# Side-chain replacements in a minibinder against a SnoaL-like protein

A proline flanked by two glycines marks one edge of the binding site on the target, a SnoaL-like domain-containing protein from Actinomycetes. The site extends from this loop across nonpolar strand residues to a helix. The binder has 75 residues and three helices. Every structure here, and every gain or loss of binding, is computed rather than measured.

Target sequence: MSEEIDLPAVLSELLFGDESTEPLETTLDRLITPTFVQRINGAVYDRVAYIPHVREMRQLVVGGGELTVLEQFSAGSTIAGRYLFRMVPAQGPGMTFESHLFARVEAGRIDRLVEVARQTEDGDFLSAS

Starting binder: RRRRRRRRLRRWLRRFLRWVRRLLNRPDGKKFLKQARDFLRFFEKQFPEDDRPLVRRAERLVERAIERIEKKKKQ

Backbone model:
């Protein structure tokens, strides 16, 4: 019946999680499928490539990160939305990306992410309503 | 529309490079420059293709800053 996921929470856990509480591979087994693929601005990461990619991002964003939902809706196994991802390094100016994405969910896990993202300025975004 | 996107990126890059400049005189500056380089390299593919050459140019400027610090330490 309810195979719904909290996509913002899942994405936040993937991108800003901490391996000290759970190994990344174990986290990914819970949150993404074995056939997972992400496509973002033409770059493609399957599950094998995604693991080191996420690990590296977590190491780079030690100053913290934040996901803000601008819009989101669901239809069947698809979640579509607009999000702001704020990426803060240990030192130096952070970077914010606005992402428009479609996620396909399979049995409570993400099977596919297709995204178009662009850098934007902090505070230059529409409020989530 | 491309010009509007590049204006935002160029503004961010100016702030970033100002920060890089301050690192040249710090004892731990090389460590943070390497982190900044890795940050730019990692996120480069999250930029539209038209903007990636500008991001790569910023990466090269950070590389030169690292080399400059390394040369100073050999003197």
């Amino acid at each position: 019946m309810s195979e719904e996921i909290d996509l913002p929470a899942v994405l936040s856990e993937l991108l800003f999680g901490d391996e000290s509480t759970e190994p990344l591979e174990t986290t990914l087994d819970r949150l993404i499928t074995p056939t997972f693929v992400q496509r973002i601005n033409g770059a493609v990461y399957d599950r094998v490539a995604y693991i080191p990619h996420v690990r590296e991002m977590r190491q780079l964003v030690v100053g913290g990160g934040e996901l803000t939902v601008l819009e989101q809706f669901s239809a069947g196994s698809t979640i579509a939305g607009r999000y702001l991802f704020r990426m803060v390094p240990a030192q130096g100016p952070g970077m914010t990306f606005e992402s428009h994405l479609f996620a396909r969910v399979e049995a409570g896990r993400i099977d596919r992410l297709v995204e178009v993202a662009r850098q934007t300025e902090d505070g230059d975004f529409l409020s989530a309503s | 529309r491309r010009r509007r996107r590049r204006r935002r990126l160029r503004r961010w890059l100016r702030r970033f490079l100002r920060w890089v400049r301050r690192l040249l005189n710090r004892p731990d500056g090389k460590k943070f420059l390497k982190q900044a380089r890795d940050f730019l390299r990692f996120f480069e593919k999250q930029f539209p293709e038209d903007d990636r050459p500008l991001v790569r140019r910023a990466e090269r400027l950070v590389e030169r800053a690292i080399e400059r610090i390394e040369k100073k330490k050999k003197q």

Each variant is built on and compared with the baseline, the best design up to that point.

## 1. D38Y/K45R

The sequence containing D38Y/K45R is predicted to bind more loosely. In the baseline's second helix, D38 grazes target L60 and K45 rests against target A43. The variant cannot be placed reliably, so neither larger side chain can be singled out.

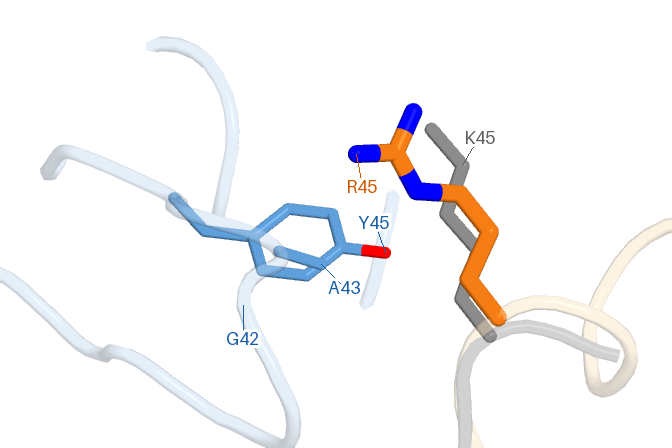
K45R, laid onto the earlier design's pose near target G42, A43 and Y45, with the old side chain gray, the new one orange and target residues blue. These views use one predicted model apiece and draw its polar contacts as dashes; the text goes by what most predictions agree on, which may be fewer bonds.

## 2. F39Y

Against the baseline, F39Y is predicted to make a poorer binder. F39, in helix 2, lies against target M87, P89 and M95. The variant's pose is uncertain, but these nonpolar neighbours plausibly offer the added hydroxyl no partner.

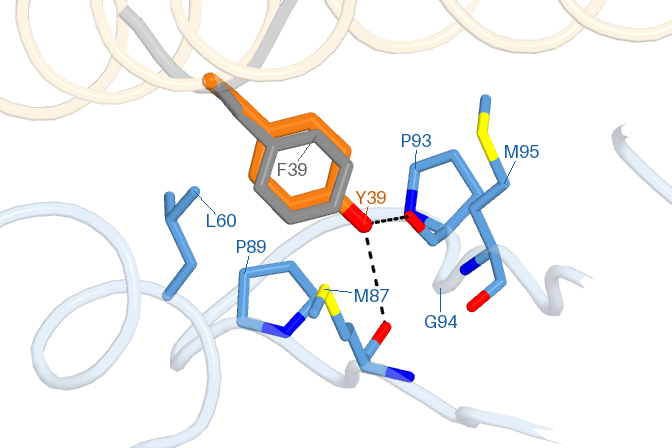
F39Y with target L60, M87, P89 and M95.

## 3. R1S/D38R

The modelled interface with R1S/D38R is stronger, and both replacements are carried forward. Neither residue at position 1 holds a target contact. Where D38 hardly reached the target, R38 forms a salt bridge with E56, hydrogen-bonds to Q59 and leans on L60, which binder F39 now also meets. A long, positive side chain near a glutamate is the likelier cause, though it is not tested alone.

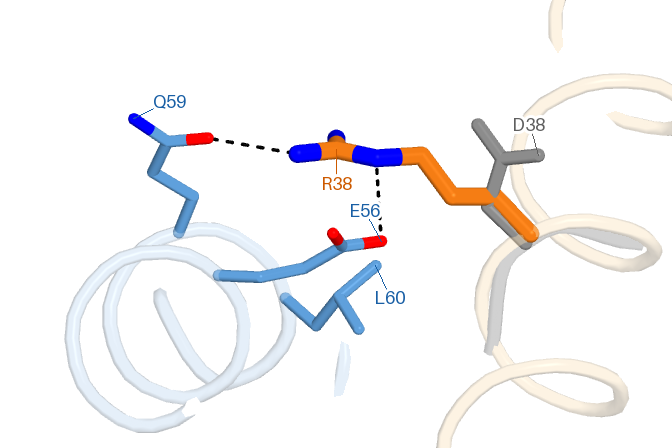
D38R with target E56, Q59 and L60.

## 4. F42V/Q46T

The interaction made by F42V/Q46T is predicted to lose much of its strength. In baseline helix 2, F42 covers target H53, E56, M57 and L60, while Q46 touches target I40 and F97 and makes a backbone hydrogen bond with N41. Both replacements shorten the side chain, and no dependable pose shows which matters.

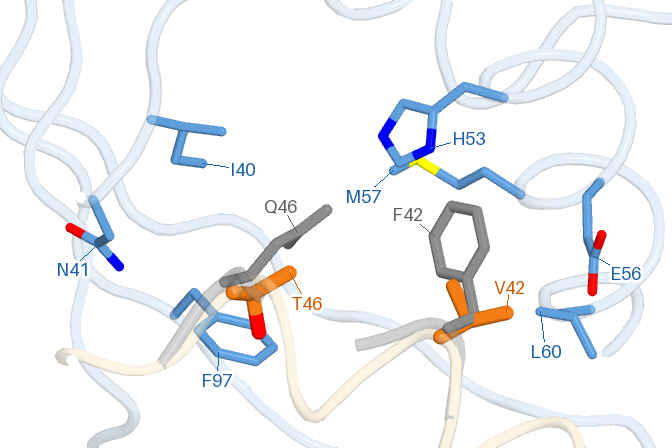
F42V/Q46T, laid onto the earlier design's pose, with target I40, N41, H53, E56, M57, L60 and F97.

## 5. F39I

Introduced into this binder, F39I is a large predicted setback. F39 spans target L60, P89 and M95, and the isoleucine variant has no convincing placement. Together with F39Y, this suggests a need for a flat, wholly nonpolar ring.

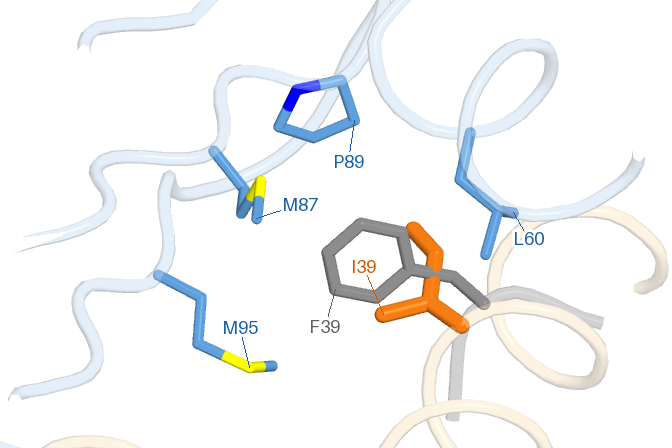
F39I with target L60, M87, P89 and M95.

## 6. F42H

F42H likely gives a far poorer binder. Histidine keeps a ring but brings polar nitrogens to the spot beside target M57 and L60. That mismatch is only an inference, since the binding mode is unresolved.

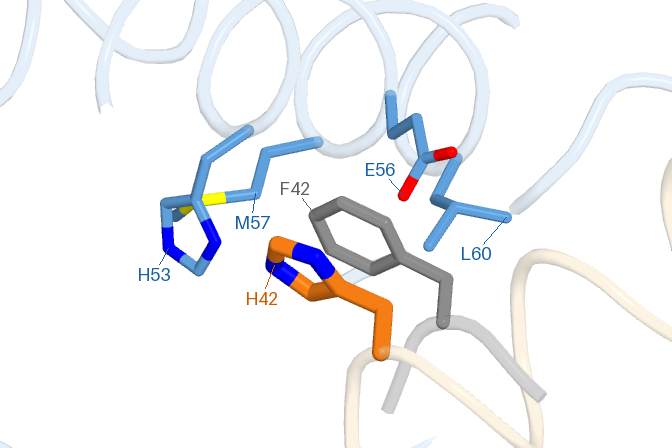
F42H with target H53, E56, M57 and L60.

## 7. F42V

The sequence containing F42V alone is predicted to bind more tightly and becomes the baseline. Valine gives up target H53 but keeps E56, M57 and L60. Binder F43 gains target L60 and K45 gains a backbone hydrogen bond with target N41, while F39 loses target P89 and Q46 loses I40. A small nonpolar residue may let helix 2 settle better. The result also implicates Q46T in variant 4, at least in that combination.

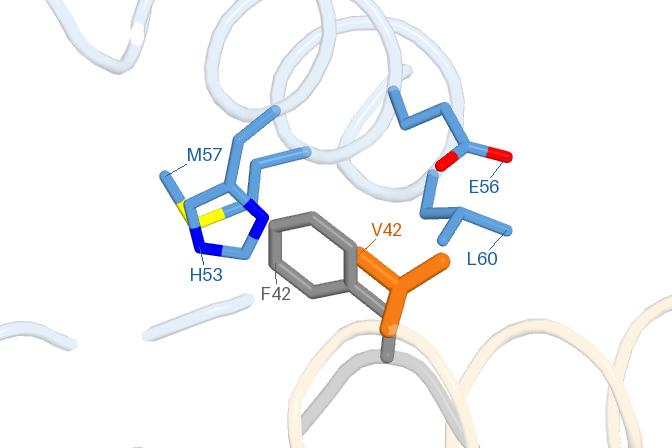
F42V with target H53, E56, M57 and L60.

## 8. F47I/R52E

Against the baseline, F47I/R52E is predicted to make a much poorer binder. F47, in the loop after helix 2, contacts target M95, F97 and Q119, and R52, in helix 3, hydrogen-bonds to the backbone of target N41. Isoleucine removes the ring, and glutamate cannot donate that bond. With no trustworthy pose, either could be responsible.

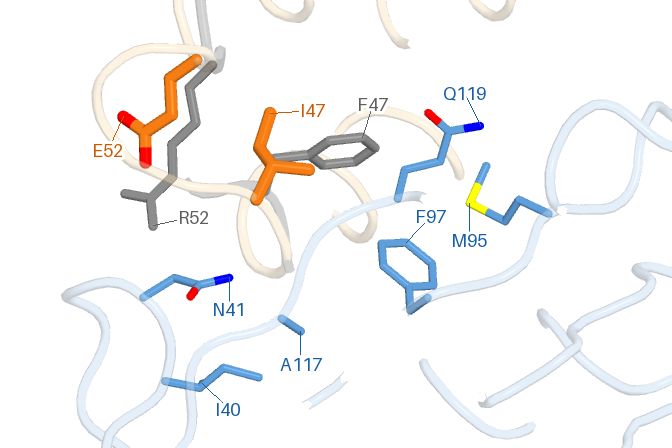
F47I/R52E with target I40, N41, M95, F97, A117 and Q119.

## 9. F32K/K45P

The interface with F32K/K45P is likely stronger, and both replacements are retained. K32, in helix 2, lies against target Q91 as phenylalanine did. P45 keeps the backbone bond with target N41 but loses A43. Binder Q35 gains target Q91, and F39 regains target P89. Lysine may suit a polar neighbour, and proline may stiffen the helix end, but their effects are not separated.

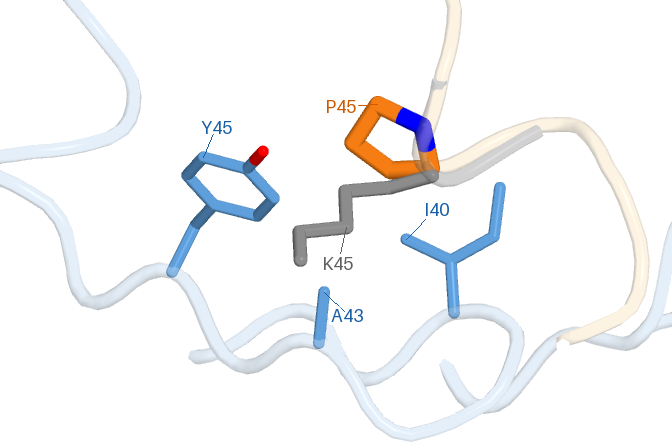
K45P with target I40, A43 and Y45.

## 10. Q46T

The Q46T variant is predicted to keep about the baseline's strength and is not adopted. Threonine preserves the contact with target F97 and the backbone bond with N41, consistent with the similar outcome in this background.

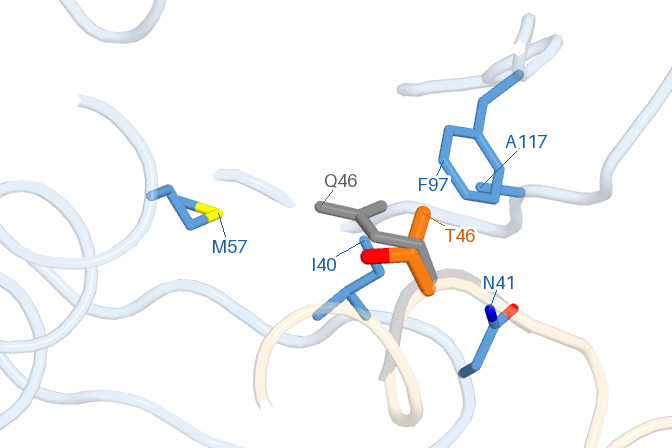
Q46T with target I40, N41, M57, F97 and A117.

## 11. F16K/R38N

Introduced together, F16K/R38N are a major setback for predicted binding. Lysine replaces a helix 1 ring that rests on target P93. Asparagine lacks the charge and reach with which R38 engages target E56, Q59 and L60. The pose is uncertain, and either loss could contribute.

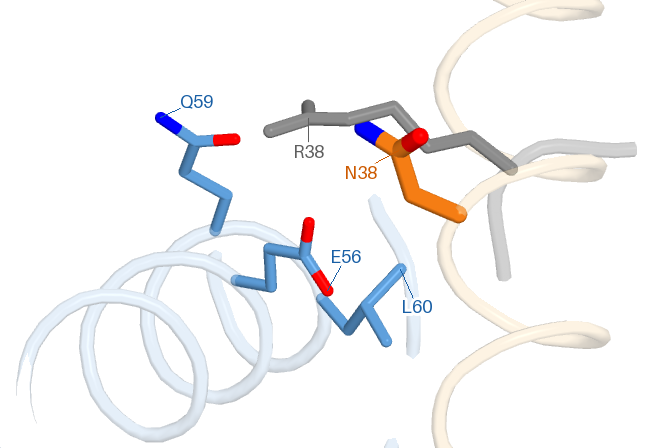
R38N with target E56, Q59 and L60.

## 12. F16V/Q35H

F16V/Q35H likely yields a much weaker binder. V16 no longer holds target P93. H35, in helix 2, exchanges glutamine's hydrogen bond to target Q91 for one to that residue's backbone and adds L60 and P89. Binder W12 trades target P93 for Q119, and L9 loses its backbone bond with Q119. Uncovering the proline may outweigh the new contacts, although neither replacement is isolated.

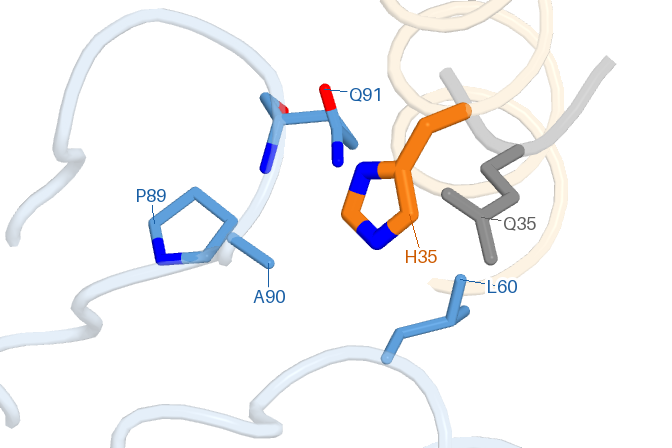
Q35H with target L60, P89, A90 and Q91.

## 13. F43L/Q46K

The sequence containing F43L/Q46K is predicted to bind far more loosely. In helix 2, L43 keeps target M87 and gains F97 but loses M57, L60 and V61. K46 adds contact with target A117, a hydrogen bond to S99 and a salt bridge with E115. Binder R8 gains a salt bridge with target E121, while R38 loses its own with E56, and L9 and Q35 also lose contacts. The new polar bonds apparently cannot offset a weaker hold on the target helix, though either replacement may be at fault.

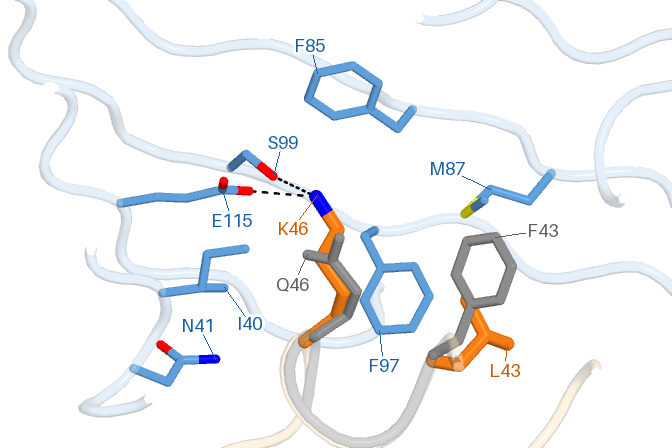
F43L/Q46K with target I40, N41, M87, F97, S99 and E115.

## 14. K32Q

Against the baseline, K32Q is predicted to leave binding about unchanged, so K32 stays. Glutamine adds a hydrogen bond to target Q91, and binder F43 gains target F97. Binder Q35 and F39 lose their packing against target Q91 and P89, respectively, so the changes may cancel.

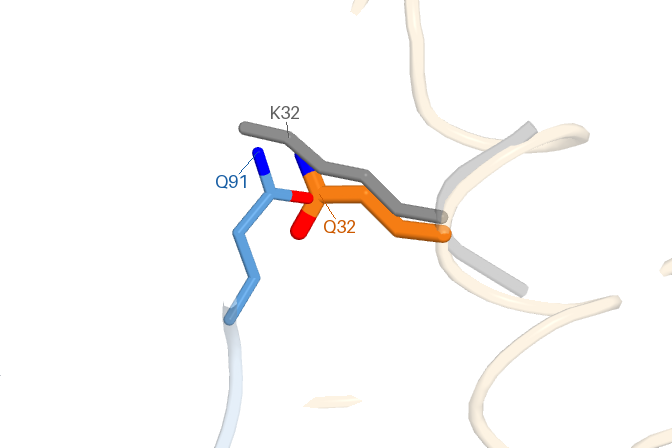
K32Q with target Q91.

## 15. W19L

The computed interface with W19L is stronger, and this variant becomes the baseline. W19, in helix 1, covered target Q91, G92 and P93, whereas leucine only brushes G92. However, binder W12 gains a hydrogen bond to the backbone of target P93, R15 now rests on that proline, and F43 trades target V61 for F97. Removing the bulky indole may let neighbouring residues fit the loop more closely.

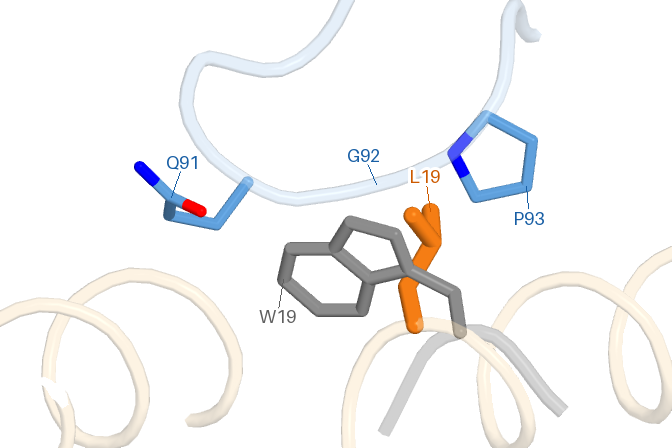
W19L with target Q91, G92 and P93.

## 16. R15Q

The R15Q variant loses predicted strength. Glutamine, in helix 1, still touches target P93, and binder L19 gains target Q91, so the contacts do not explain the decline.

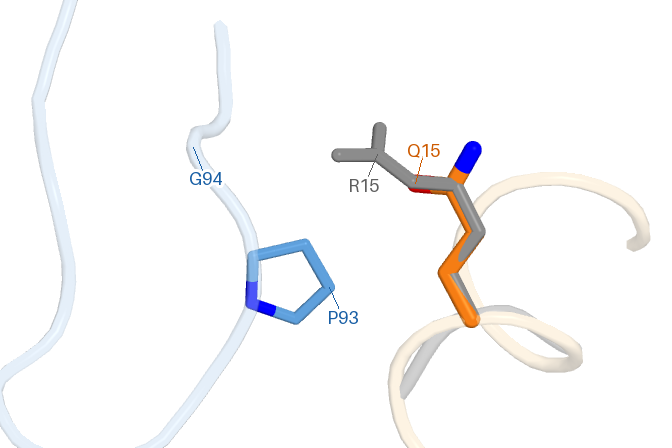
R15Q with target P93 and G94.

## 17. F16Y

Introduced into this binder, F16Y is a predicted setback. Tyrosine keeps target P93 and adds G92, and binder A36 reaches target Q91. Yet binder R5 loses target R118, and L9 and W12 lose backbone hydrogen bonds with target Q119 and P93. Accommodating the hydroxyl may shift helix 1.

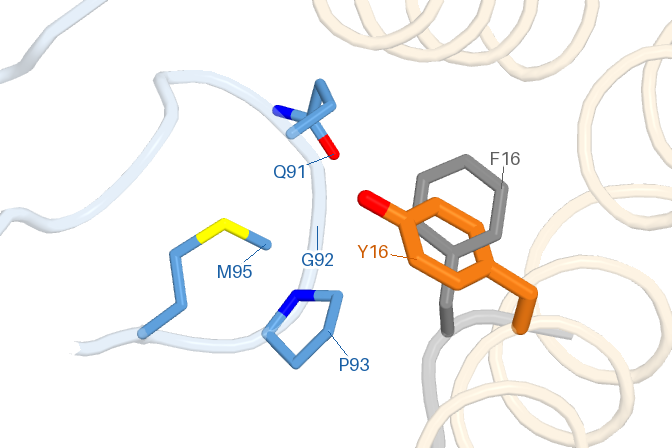
F16Y with target Q91, G92, P93 and M95.

## 18. Q46T

Q46T on the current baseline likely gives a far poorer binder. Q46 contacts target F97 and N41, but the threonine variant has no reliable pose. This sequence differs from variant 10 only by W19L, so tolerance of threonine appears to depend on background, for reasons the contacts do not reveal.

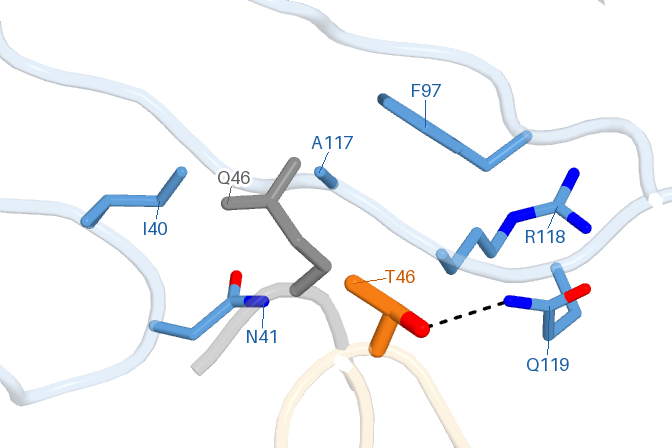
Q46T with target I40, N41, F97, A117, R118 and Q119.

## What the target favors

The best design is variant 15, carrying R1S/W19L/F32K/D38R/F42V/K45P. Its modelled interface is confident, and it is predicted to bind far better than the starting design.

Final binder: SRRRRRRRLRRWLRRFLRLVRRLLNRPDGKKKLKQARRFLRVFEPQFPEDDRPLVRRAERLVERAIERIEKKKKQ

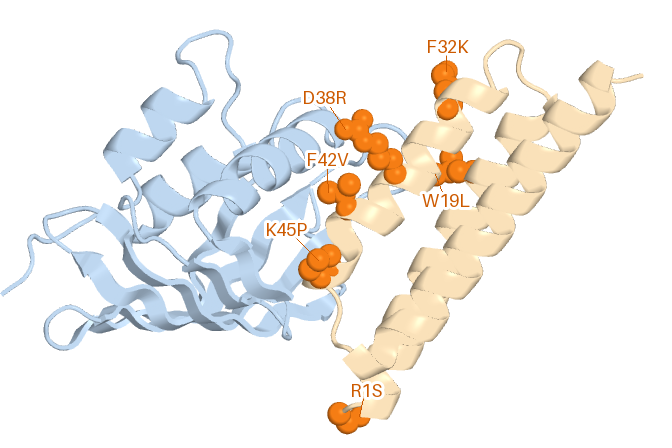
The final complex, with the target pale blue, the binder pale orange and side chains that differ from the start as orange spheres.

The predictions favor a nonpolar centre, with binder F39 on target P89 and M95, F43 on M57, L60, M87 and F97, and F47 on M95, F97 and Q119. Only F39 is tested alone among these. Beside them, position 42 does best with small, nonpolar valine.

At the target's P93 loop, the models favor binder W12, R15 and F16 against the proline, with leucine rather than tryptophan at 19. Binder position 32 accepts lysine or glutamine beside target Q91. Around the edge, the preferred design pairs binder R38 and R11 with target E56 and E121, and binder P45, Q46, F47 and R52 hydrogen-bond with target N41 through backbone atoms.

The predictions argue against tyrosine at binder positions 16 and 39, isoleucine at 39, histidine at 42, glutamine at 15 and, in most backgrounds tried, threonine at 46. They also disfavor adding contacts at one position when the surrounding fit is lost.